# Refining a helical minibinder against a Mycoplasma thioredoxin family protein

The target was a thioredoxin family protein from Mycoplasma sp. Ms02, with this sequence: MIKEANEINVDVELSTGRKVLVFYANWCGNCNMYKPVLEEYSAKSGVDVIRANIDTEKELVKQFEVQSIPATFIFENGRRVKNFLGYKPLSELETLNPVEACDICNLAIECYCKQC

The starting design was a 93-residue minibinder: SMSRIQRLIRRIKQSKADIKMLRRFIRTLTQLIREYRRRKRARGGGGKSEEELEEEAEQHRINKRLKRRAKRLIRKLKRKIRRLTILLIRALN

The site centred on the target's loop residues Glu7 and Ile8 and the adjoining helix, which carries Asn9, Asp11, Val12 and Ser15. The binder covered this patch with Asp18, Met21 and Phe25 from helix 1, and Leu66, Arg69, Leu73, Lys76 and Leu77 from helix 2. Its Gln59 and Ile62 reached a second patch, formed by target Asn77, Gly78 and Arg79.

All structures and binding changes described here were computed predictions, not experimental observations. Each variant was made from, and compared with, the best design so far, called the working design.

## 1. L73E

L73E, in binder helix 2, was predicted to weaken binding greatly. Leu73 had rested against target Glu7 and Ile8, and the variant could not be placed reliably. A carboxylate probably suited neither the acidic neighbour nor the hydrophobic one.

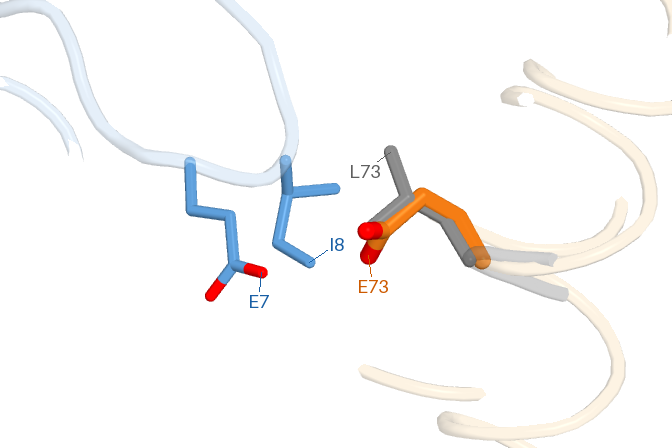
L73E laid onto the earlier pose, with the old side chain gray, the new one orange, and target Glu7 and Ile8 blue. Only one of the repeated predictions is pictured each time, with dashes for its possible hydrogen bonds; some don't hold up in repeat predictions, and the text doesn't count them.

## 2. M21W

The helix 1 change M21W was predicted to weaken binding sharply. Met21 had nestled among target Ile8, Asn9 and Val12, and no dependable binding arrangement emerged with tryptophan. Its rigid ring may have been too bulky for a space that flexible methionine could fit.

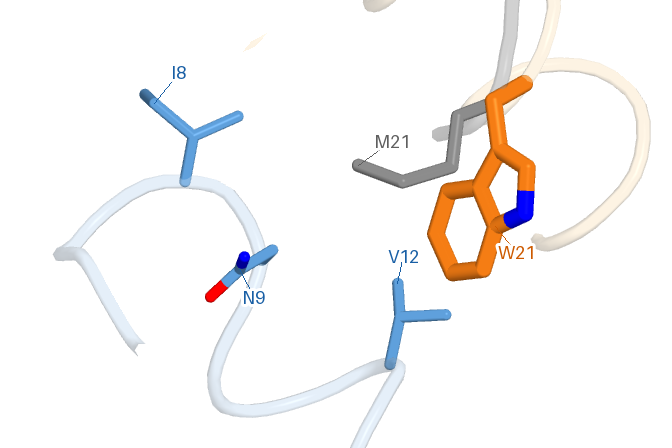
M21W on the earlier pose, beside target Ile8, Asn9 and Val12.

## 3. F25L

F25L, a turn further along, was predicted to weaken binding severely. Phe25 had lain across target Asp11, Val12 and Ser15, whereas the variant's placement was uncertain. Leucine is also hydrophobic, which suggested that the ring's size or flat shape mattered.

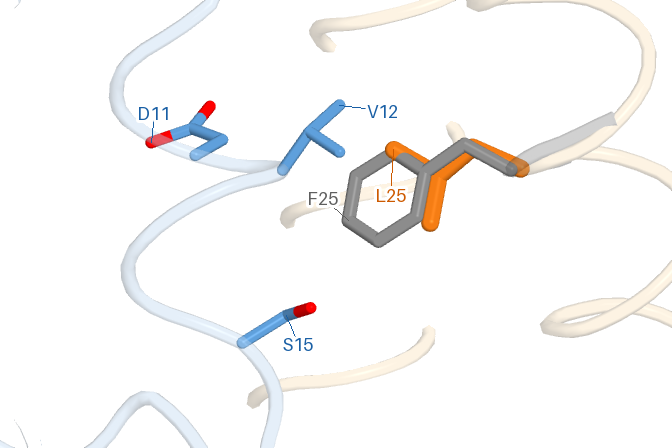
F25L on the earlier pose, beside target Asp11, Val12 and Ser15.

## 4. E55I

E55I, in helix 2, was predicted to strengthen binding and entered the working design. Neither side chain touched the target consistently, although the binder shifted position. Direct contacts did not explain the gain.

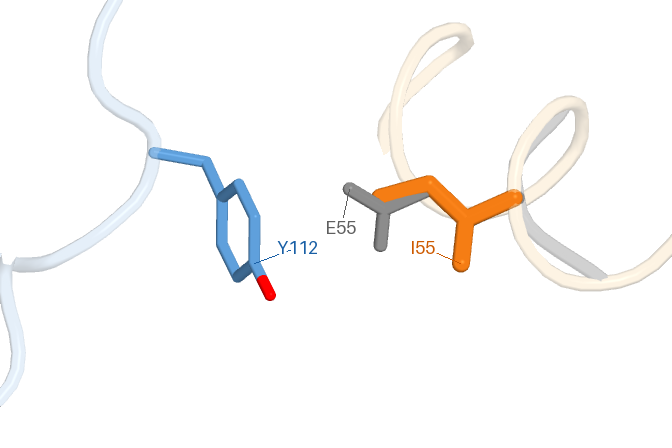
E55I and target Tyr112, with the old binder laid onto the new pose.

## 5. L32K+E51Y

Together, L32K+E51Y were predicted to strengthen binding, and both were carried forward. Position 32 in helix 1 made no lasting contact before or after. In helix 2, Tyr51 reached target Ile104 and Leu107, where Glu51 had lacked a steady partner, and the binder shifted again. The added hydrophobic contact may have helped, but neither change was tested alone.

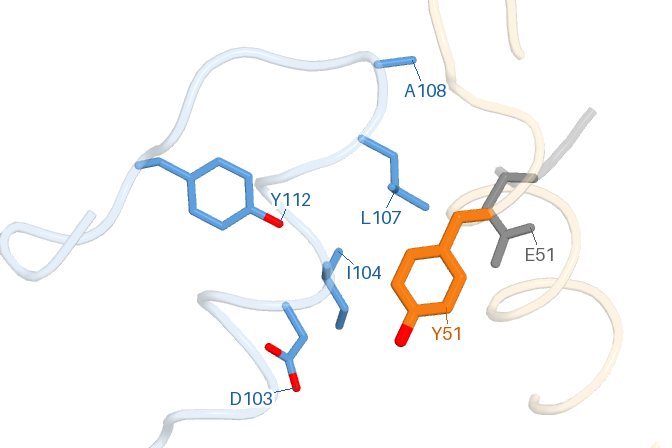
E51Y with target Asp103, Ile104, Leu107, Ala108 and Tyr112.

## 6. Q6K

Q6K left predicted binding about the same and was not kept. Neither glutamine nor lysine at this early helix 1 position engaged the target.

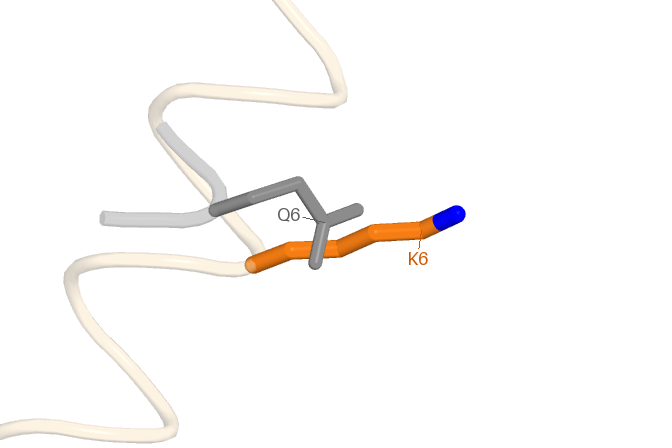
Q6K, with no target residue close enough to draw.

## 7. F25H+I55E

The pair F25H+I55E was predicted to weaken binding greatly. Binder His25 still touched target Val12 but lost Asp11 and Ser15. Binder Glu55 formed a salt bridge with target Arg79, which Ile55 had by then been grazing. The smaller, more polar ring probably contributed to the loss, but the variant also reversed a favorable change, so the effects could not be separated.

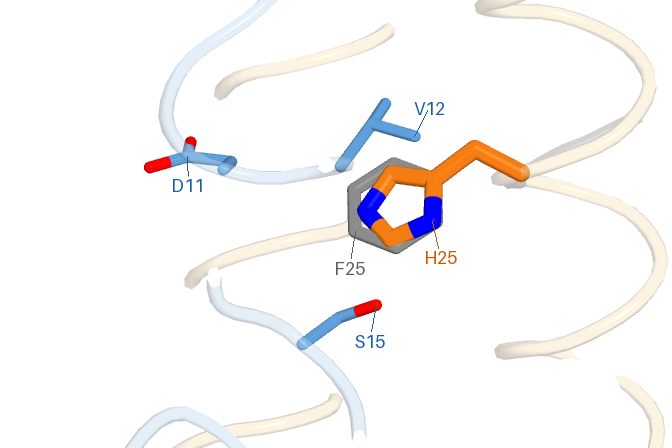
F25H with target Asp11, Val12 and Ser15.

## 8. L73F

L73F was predicted to weaken binding. Phenylalanine kept leucine's contacts with target Glu7 and Ile8, but binder Lys76 lost its salt bridge to Glu7 and binder Leu77 lost contact with Ile8. The larger side chain seemed to fit at its neighbours' expense.

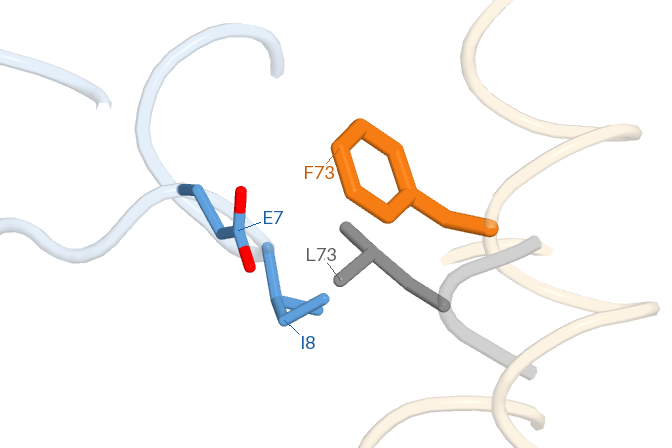
L73F with target Glu7 and Ile8.

## 9. I62V

I62V, which trimmed one carbon from a helix 2 side chain, was predicted to strengthen binding and was adopted. Both residues lay against target Arg79, but binder Gln59 now also packed against that arginine and hydrogen-bonded to it. The smaller valine may have made room for this pairing.

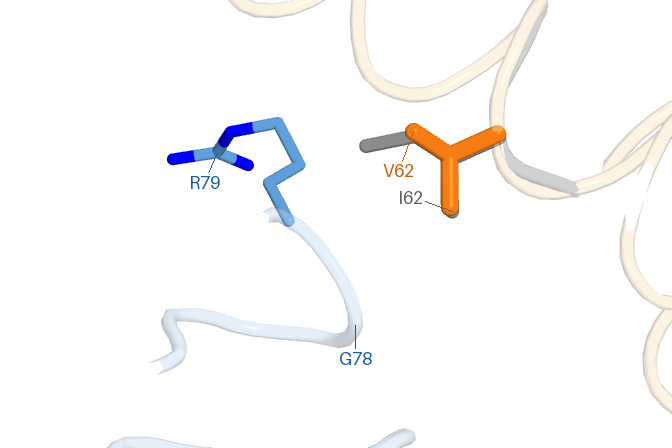
I62V and target Gly78 and Arg79, with the old binder laid onto the new pose.

## 10. A17S

With A17S, predicted binding was essentially unchanged, so alanine stayed. This helix 1 position had no stable target contact with or without the hydroxyl group.

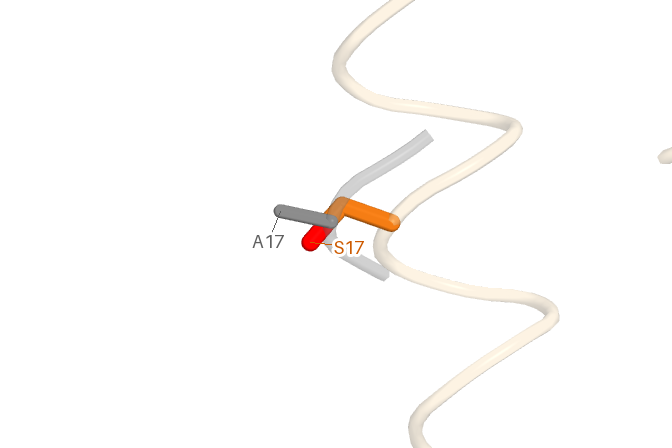
A17S, with no target residue within drawing range.

## 11. R24N+K64R

R24N+K64R made little difference to predicted binding and was set aside. Neither position, one in each binder helix, held a target contact before or after.

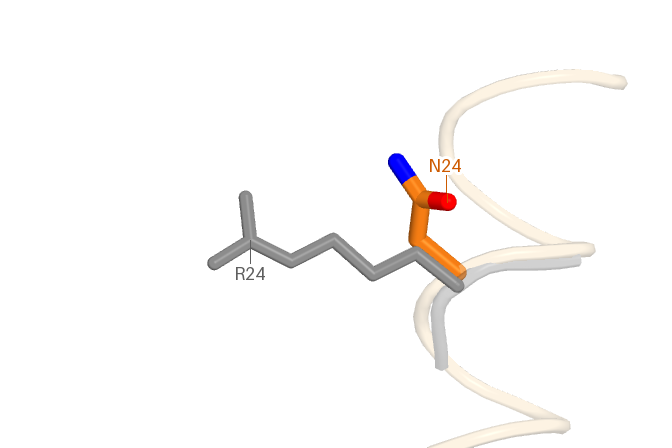
R24N, with no target residue near enough to show.

## 12. L77V

L77V was predicted to leave binding much as it was, and leucine was retained. The shorter side chain in helix 2 only brushed target Ile8, while binder Ile55 gained contact with target Ile104. These effects may have offset each other.

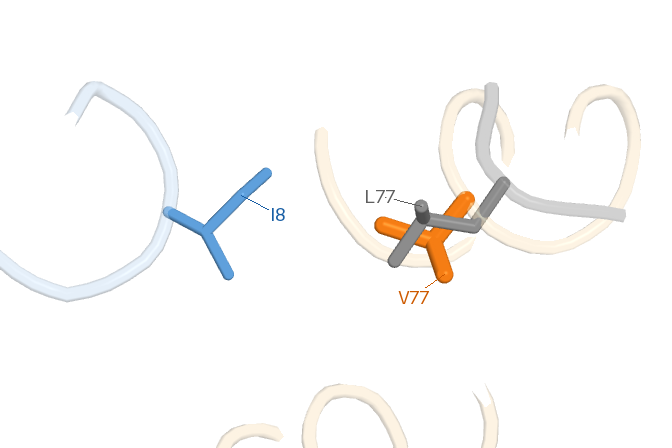
L77V with target Ile8.

## 13. Y51M

Predicted binding held steady with Y51M, which was not adopted. Tyr51 had leaned on target Ile104, whereas methionine met target Tyr112. One nonpolar contact apparently could replace another here.

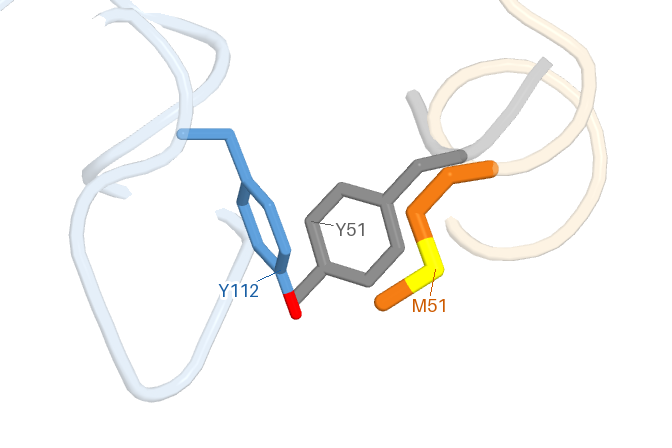
Y51M and target Tyr112, with the old binder laid onto the new pose.

## 14. F25R

F25R was predicted to weaken binding drastically. Without the ring that had covered target Asp11, Val12 and Ser15, the model found no convincing complex. Although arginine could in principle pair with Asp11, it probably could not replace the broad nonpolar face.

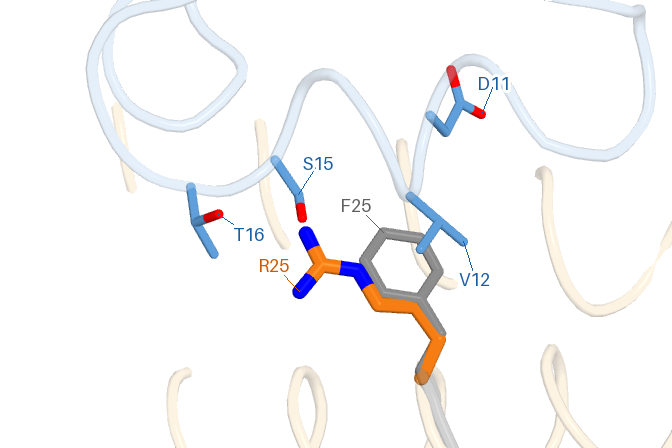
F25R on the earlier pose, beside target Asp11, Val12, Ser15 and Thr16.

## 15. R69N

R69N had no clear effect on predicted binding, and arginine remained. The salt bridge from helix 2 to target Asp11 became a hydrogen bond, suggesting that a neutral polar partner was sufficient.

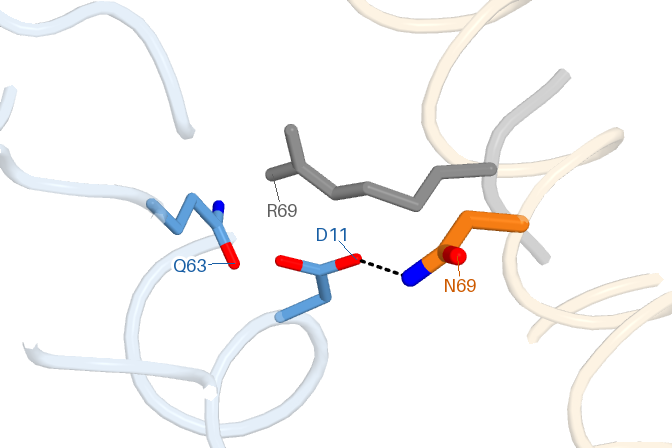
R69N with target Asp11 and Gln63.

## 16. Y51E+I55E

Restoring two original glutamates through Y51E+I55E was predicted to weaken binding. Binder position 51 lost target Ile104, and position 55, previously in light contact with target Arg79 and Asp103, only skimmed Arg79. Binder Gln59 also stopped packing against that arginine. Acidic side chains seemed less suited to this stretch than hydrophobic ones.

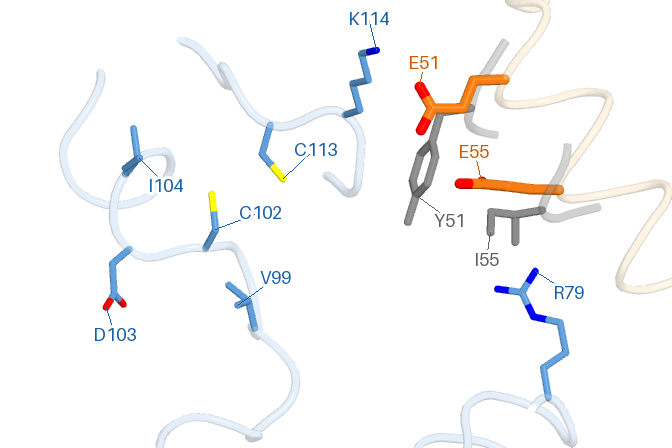
Y51E+I55E with target residues including Arg79, Asp103 and Ile104.

## 17. E58L

E58L was about neutral for predicted binding and was not retained. Like glutamate, leucine at this helix 2 position rested on target Arg79, so the negative charge appeared dispensable. The binder shifted, and its Tyr51 left target Ile104 without an evident net cost.

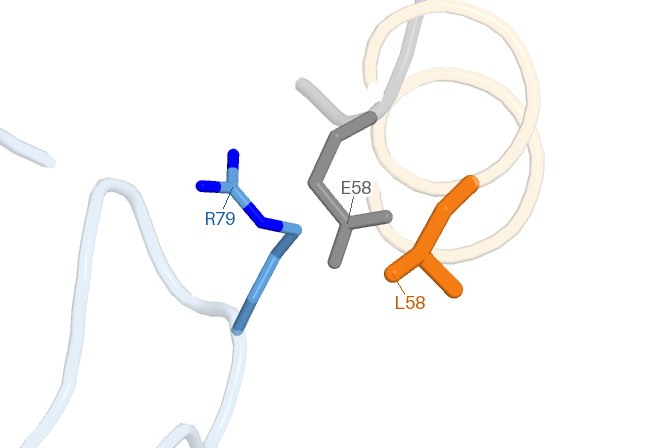
E58L with target Arg79.

## 18. E50Y+L77I

E50Y+L77I left predicted binding similar, and neither change was kept. Binder position 50 had no steady partner in either form. Ile77 preserved the contact with target Ile8, although binder Leu73 lost its own contact with that residue.

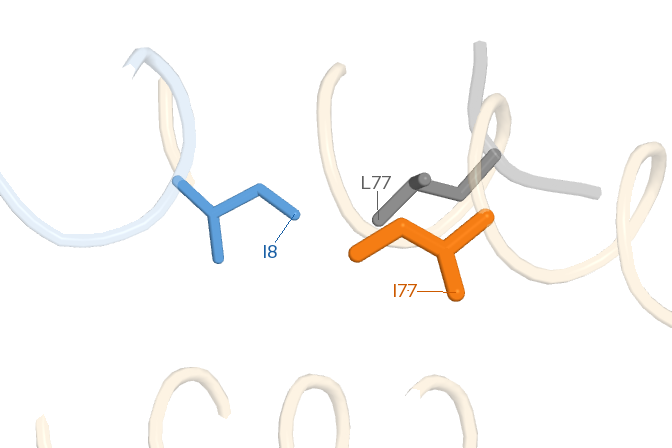
L77I with target Ile8.

## 19. E50L

E50L was predicted neither to strengthen nor to weaken binding appreciably, so the working design stood. Neither residue at this helix 2 position made a persistent contact, and the added hydrophobic surface apparently went unused.

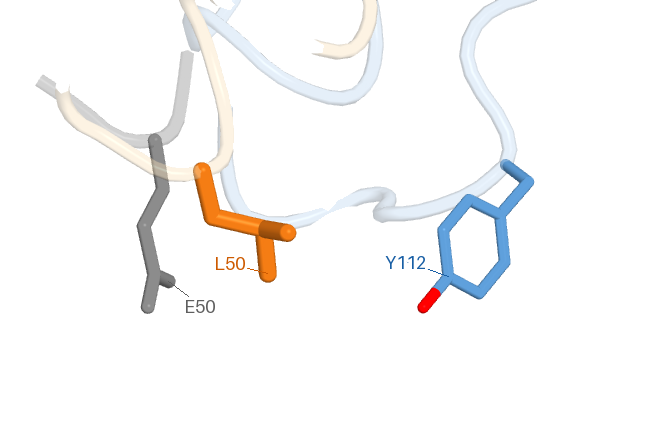
E50L with target Tyr112.

## The final design and what the target wants

The best design was variant 9, which carried L32K+E51Y+E55I+I62V: SMSRIQRLIRRIKQSKADIKMLRRFIRTLTQKIREYRRRKRARGGGGKSEYELEIEAEQHRVNKRLKRRAKRLIRKLKRKIRRLTILLIRALN

It was predicted to bind far more strongly than the starting design, with a confidently modelled interface.

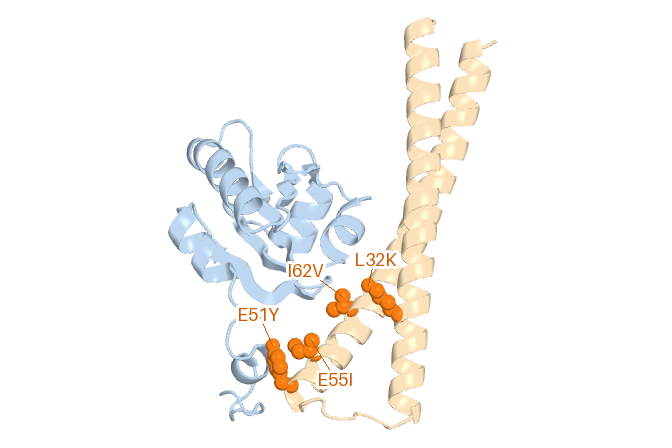
The final complex, with the target pale blue, the binder pale orange, and side chains that differ from the start as orange spheres.

The predictions favored a closely fitted hydrophobic surface over target Ile8 and Val12. On the binder, this meant phenylalanine at 25 rather than leucine, arginine or probably histidine, methionine at 21 rather than tryptophan, and leucine at 73 rather than glutamate or phenylalanine. Position 77 accepted leucine, isoleucine or valine. Around this core, binder Lys76 paired with target Glu7, and either arginine or asparagine at 69 served target Asp11. Binder Asp18 and Leu66 also made contacts but, like Lys76, were never varied.

Near target Arg79 and Ile104, the predictions favored a binder with a small valine at 62 beside the hydrogen-bonding Gln59, isoleucine at 55, and tyrosine or methionine at 51. They argued against returning glutamate to 51 and 55, and most strongly against losing the phenyl ring at 25, placing tryptophan's bulk at 21, or introducing a negative charge at 73.